Nanobody substitutions against proteasome assembly chaperone 3

The surface covered by our nanobody was a helical face, mixing hydrophobic side chains with lysines, on proteasome assembly chaperone 3 from a Candidatus Lokiarchaeota archaeon. Every structure and outcome here came from computation, and none from an assay.

Target sequence: MKAIIERSKQLDKIKIHISIFTLHKSYLVLISDQETMGIGNVTLGIPPSIEGMKVSAATHQLFGVQQKILSNIIVEKISSFFNAPVLLLLFLKSISDDQEISKPLILFLNEILIDIPKNGNI

Starting nanobody: QVQLQESGGGLVAAGGSLRLSCAASGNIDNNWIFGWYRQAPGKERELVASIFSGVIIDYADSVKGRFTISRDNAKNTVYLAMASLKPEDTAVYYCAAVNDLKTSLDWDEPEAYDYWGQGTQVTVSS

Numbering runs sequentially along each chain, not by an antibody scheme. Initially, the binder's CDR2 loop lay over target Ile73, while CDR3 reached from target Lys77 to Lys103. Each variant was built on, and compared with, the best design so far, the incumbent.

1. Swapping in Phe52Glu in CDR2, with Asn99Arg and Ser104Ile in CDR3, gave a weaker predicted binder. Phe52 had rested against target Ile73 and Ile106, where a charge was plausibly unwelcome. The variant could not be placed reliably, however, so its contacts offered no explanation.

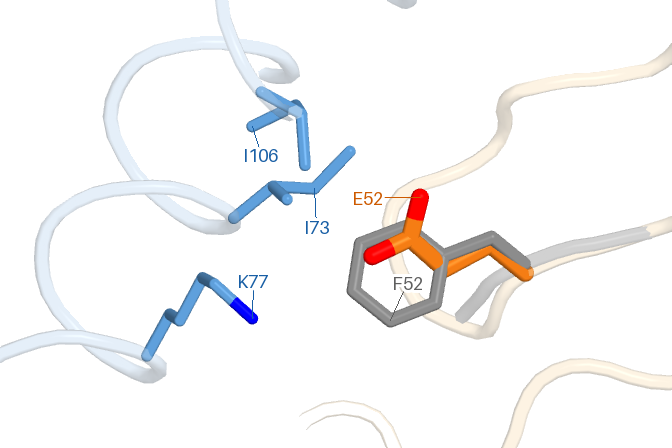
Phe52Glu, overlaid on the earlier pose, with the old side chain gray, the new one orange, and target Ile73, Lys77 and Ile106 blue. The close-ups each come from a single predicted structure, whose polar contacts are dashed; the text follows the consensus of the predictions, so the two can differ.

2. With Asp100Asn in CDR3, the predicted complex was far tighter, and this variant became the incumbent. Aspartate had formed a salt bridge with target Lys77 and a hydrogen bond with target Asn110. Asparagine instead made side-chain and backbone hydrogen bonds to Lys77, and binder Thr103 added a backbone bond to that lysine. The neutral amide apparently let the loop settle around Lys77, outweighing the lost charge pair.

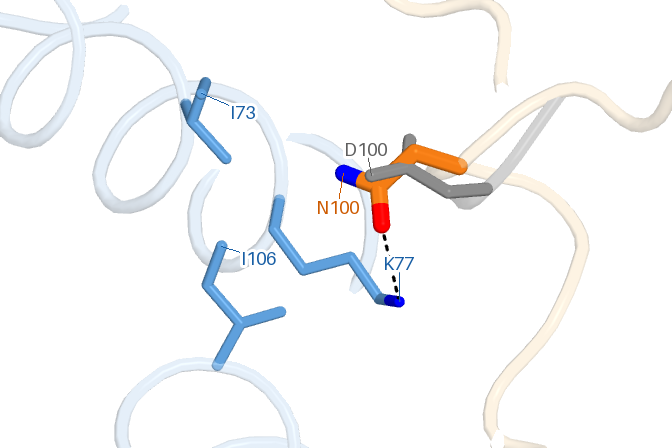
Asp100Asn near target Ile73, Lys77 and Ile106, with the old binder overlaid on the new pose.

3. For Leu101Phe and Asp106Phe, both in CDR3, the computed verdict was strongly destabilizing. Leu101 had lain against target Lys77 and Ser80, while Asp106 had paired with target Lys103 and touched Leu107. No dependable pose emerged; perhaps one or both rings were too bulky.

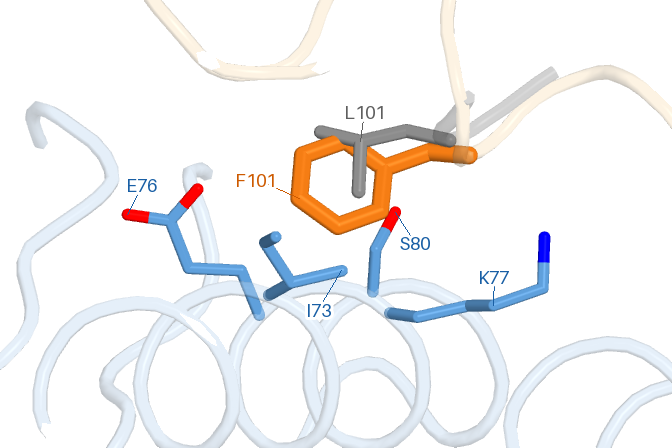
Leu101Phe beside target Ile73, Glu76, Lys77 and Ser80.

4. With Leu105Phe and Asp108Met in CDR3, the interface was predicted to bind worse. Binder position 105 only grazed the target with either side chain. Met108 kept contact with target Lys103 but could not replace aspartate's salt bridge, the likelier source of the loss.

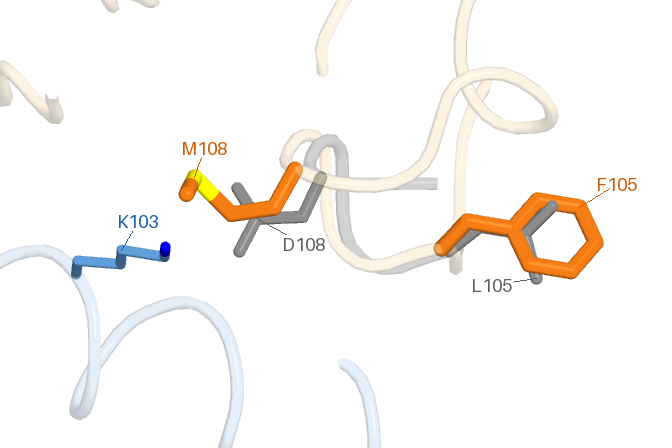
Asp108Met and Leu105Phe with target Lys103.

5. The mutant carrying Phe52Leu and Ser104Thr showed enhanced predicted binding and became the incumbent. Leu52 kept target Ile73 but released Ile106, while binder Ser53 and Ile56 gained contact with Ile73. Serine at 104 had touched target Ile114; threonine, with its extra methyl, reached Asn110 too. Either substitution might have improved the fit, even though binder Asp106 lost its salt bridge.

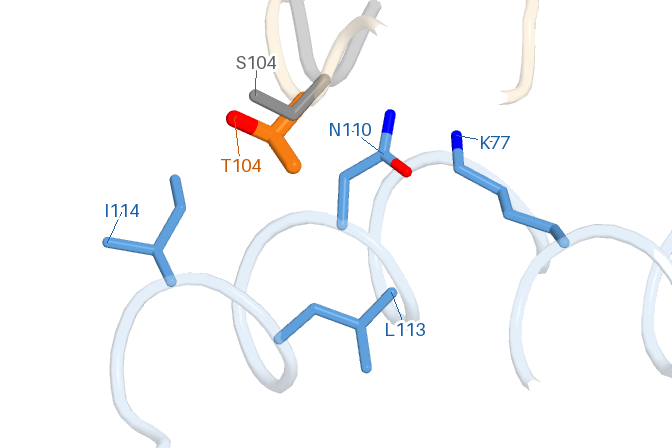
Ser104Thr among target Lys77, Asn110, Leu113 and Ile114.

6. The Asp106Ile variant's affinity was estimated to be lower than the incumbent's. Aspartate had leaned on target Leu107, whereas isoleucine hardly reached it. A hydrophobic neighbor did not guarantee better packing, possibly because the branched side chain fitted this loop poorly.

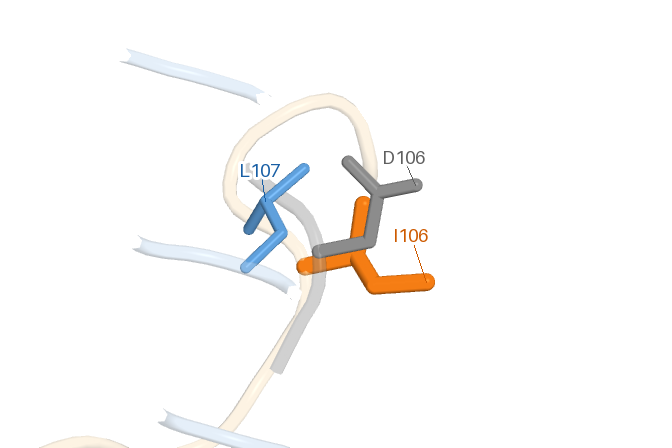
Asp106Ile next to target Leu107.

7. Introducing Leu52Phe, Leu101Phe and Thr104Ser left a much weaker binder in the prediction. Two substitutions reversed the previous gain: Phe52 recovered target Ile106, and Ser104 lost target Asn110. Phe101 retained target Lys77 and Ser80 but gave up leucine's contact with Glu76. The size of the drop suggested that this ring added a cost of its own.

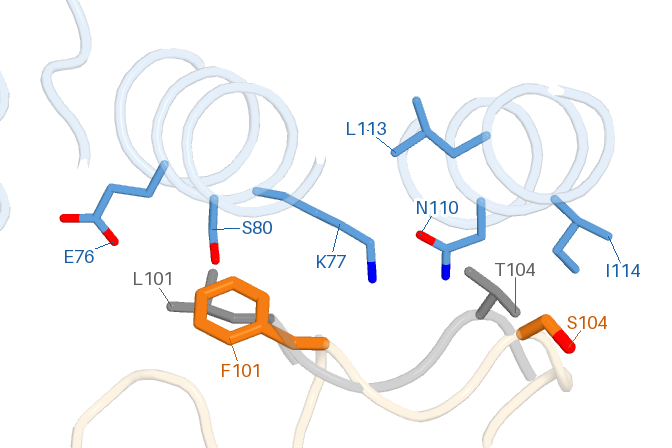
Leu101Phe and Thr104Ser with target Glu76, Lys77, Ser80, Asn110 and Ile114.

8. The complex bearing Asn99Asp, Thr104Leu and Glu109Pro, all in CDR3, was modelled as about as tight as before, and the incumbent stayed. Leu104 added target Leu113 to threonine's contacts with Asn110 and Ile114. Binder positions 99 and 109 had no consistent contact before or after. The extra packing either mattered little or was offset by the other substitutions.

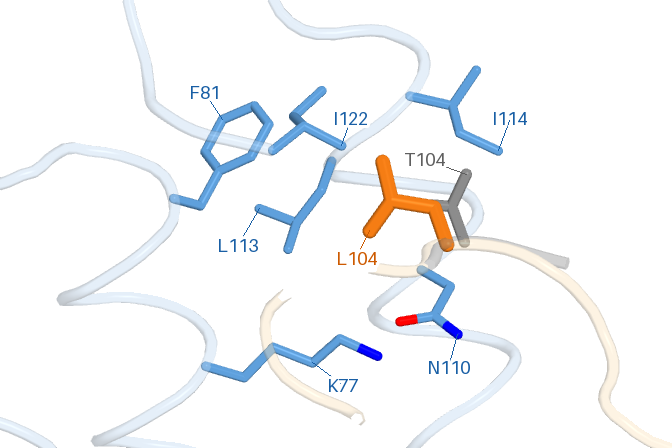
Thr104Leu amid target Phe81, Asn110, Leu113 and Ile114.

9. Leu52Val and Asp58Tyr in CDR2, with Trp107Gln in CDR3, were computed to be severely destabilizing for binding. Leu52 had touched target Ile73, Asp58 had formed a salt bridge with target Lys103, and Trp107 had covered target Lys103, Ile106 and Leu107. Removing both a charge and a broad ring probably undermined this patch, but the variant's placement was too uncertain to say more.

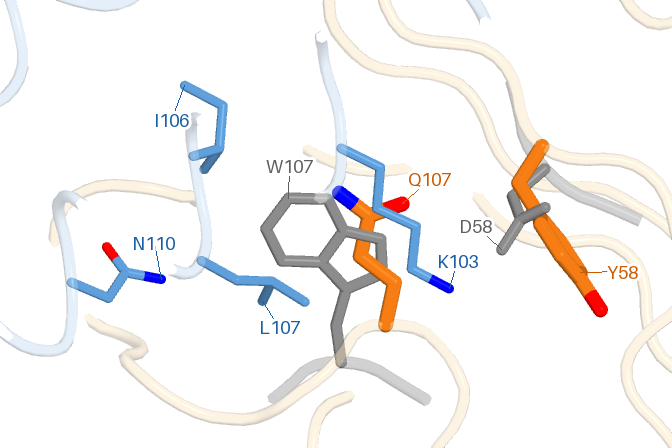
Trp107Gln and Asp58Tyr with target Lys103, Ile106, Leu107 and Asn110.

10. For Ser53Ile and Asp58Asn in CDR2, together with Leu101Gly, the modelled interface bound far worse. Position 53 still touched target Ile73, but Asn58 lost the salt bridge to target Lys103. Glycine, lacking a side chain, surrendered leucine's packing along target Glu76, Lys77 and Ser80, and binder Asn31 lost its hydrogen bond to Glu76. Any of these losses could have contributed.

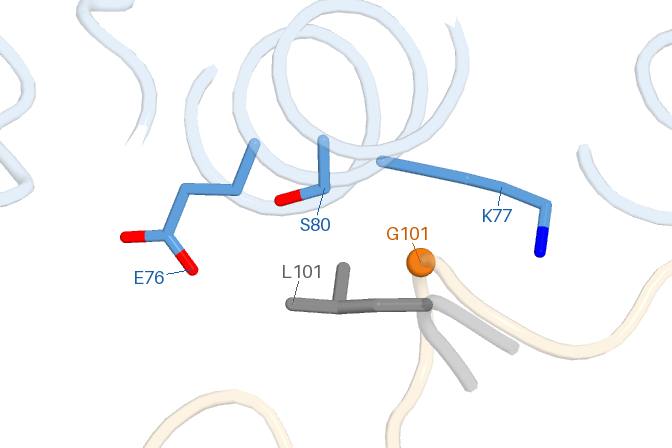
Leu101Gly opposite target Glu76, Lys77 and Ser80.

11. In the Trp107Leu mutant, predicted binding was greatly diminished. Tryptophan had spanned target Lys103, Ile106 and Leu107; leucine reached only Leu107. Because this substitution came alone, it showed that a hydrophobic side chain was not enough here. The breadth of the indole ring seemed to matter.

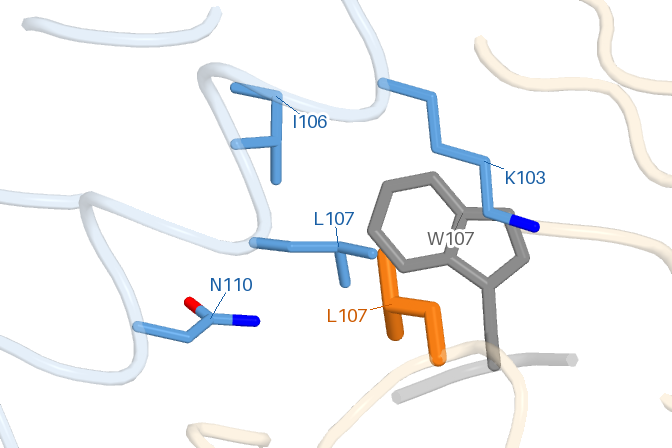
Trp107Leu against target Lys103, Ile106, Leu107 and Asn110.

12. With Asp29Val in CDR1, plus Asn99Asp and Thr104Leu, affinity was estimated to be higher, and all three passed into the new incumbent. Val29 made no lasting contact, but removed a negative charge near target Glu76. Leu104 extended threonine's contacts to target Phe81 and Leu113, while Asp99 stayed off the interface. Variant 8 had shared the latter two substitutions, so relief of repulsion was a plausible explanation, although the absence of Pro109 could also have mattered.

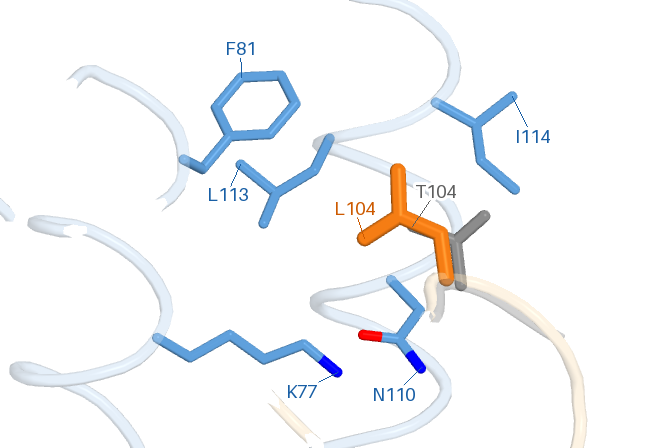
Thr104Leu with target Lys77, Phe81, Asn110, Leu113 and Ile114.

13. Putting in Ser53Lys, Asp106Met and Trp107Glu produced a binder expected to be far weaker. Ser53 had met target Ile73, and both CDR3 residues had met target Leu107. No trustworthy pose was found, though trading tryptophan for a carboxylate on a largely hydrophobic patch was a likely cause.

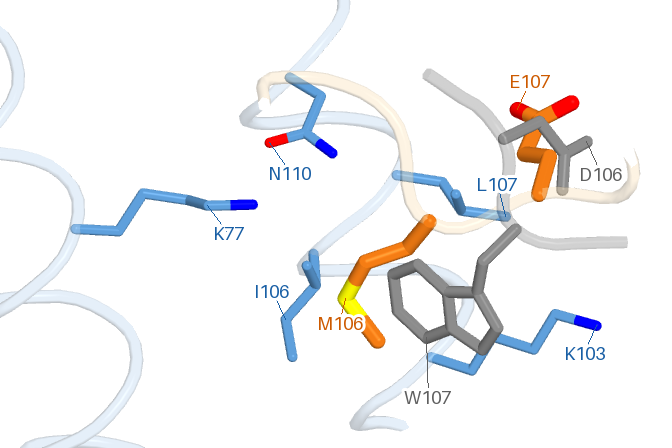
Trp107Glu and Asp106Met near target Lys103, Ile106 and Leu107.

14. The complex with Leu52Val and Asn100Arg was predicted to be much looser. Valine lost leucine's slight contact with target Ile73 and Ile106. Arginine gained a salt bridge to target Glu76 and contacts with Ile73, but kept only the backbone bond to Lys77. Meanwhile, binder Asn31 lost its hydrogen bonds to Ile73 and Glu76, suggesting that the long arginine had displaced a useful neighbor.

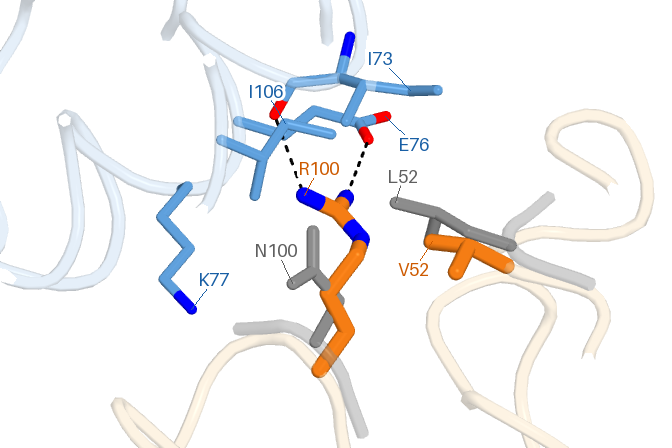
Asn100Arg and Leu52Val with target Ile73, Glu76, Lys77 and Ile106.

15. On Leu52Val, Ile56Thr and Ile57Leu, all in CDR2, the computed verdict was a large loss of binding. Ile56 had covered target Ile73, Ser102 and Lys103; the smaller, polar threonine met target Gln99 instead. Leu57 took over Ser102 and Lys103, and Val52 touched Ile73, but binder Leu101 and Leu104 lost target Ser80 and Phe81, respectively. Repacking CDR2 may have unsettled CDR3.

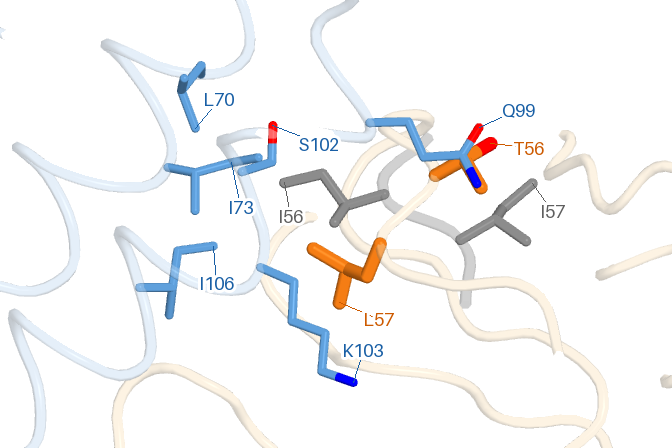
Ile56Thr and Ile57Leu among target Ile73, Gln99, Ser102 and Lys103.

The best design was therefore variant 12, predicted to bind far better than the starting nanobody, from which it differed by Asp29Val, Phe52Leu, Asn99Asp, Asp100Asn and Ser104Leu.

Final sequence: QVQLQESGGGLVAAGGSLRLSCAASGNIVNNWIFGWYRQAPGKERELVASILSGVIIDYADSVKGRFTISRDNAKNTVYLAMASLKPEDTAVYYCAAVDNLKTLLDWDEPEAYDYWGQGTQVTVSS

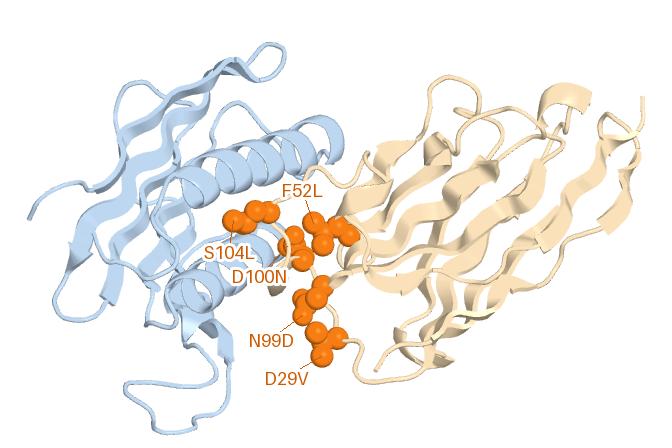
The final complex, with the target pale blue, the binder pale orange, and side chains that differ from the start as orange spheres.

So what did this target want? The predictions most clearly favored a broad aromatic at binder position 107, over target Lys103, Ile106 and Leu107, and a small neutral amide at binder position 100, hydrogen-bonded to target Lys77. They also preferred aspartate to isoleucine at binder position 106. Less directly, they supported binder Asp58 and Asp108 pairing with target Lys103, binder Asn31 bonding to target Glu76, and aliphatic packing from binder Ile56, Leu101 and Leu104.

The predictions argued against shrinking Trp107 and, tentatively, against an acid at binder position 29. Valine at 52, arginine at 100, and phenylalanine or glycine at 101 also looked best avoided in the binder, although each was tried only alongside other substitutions.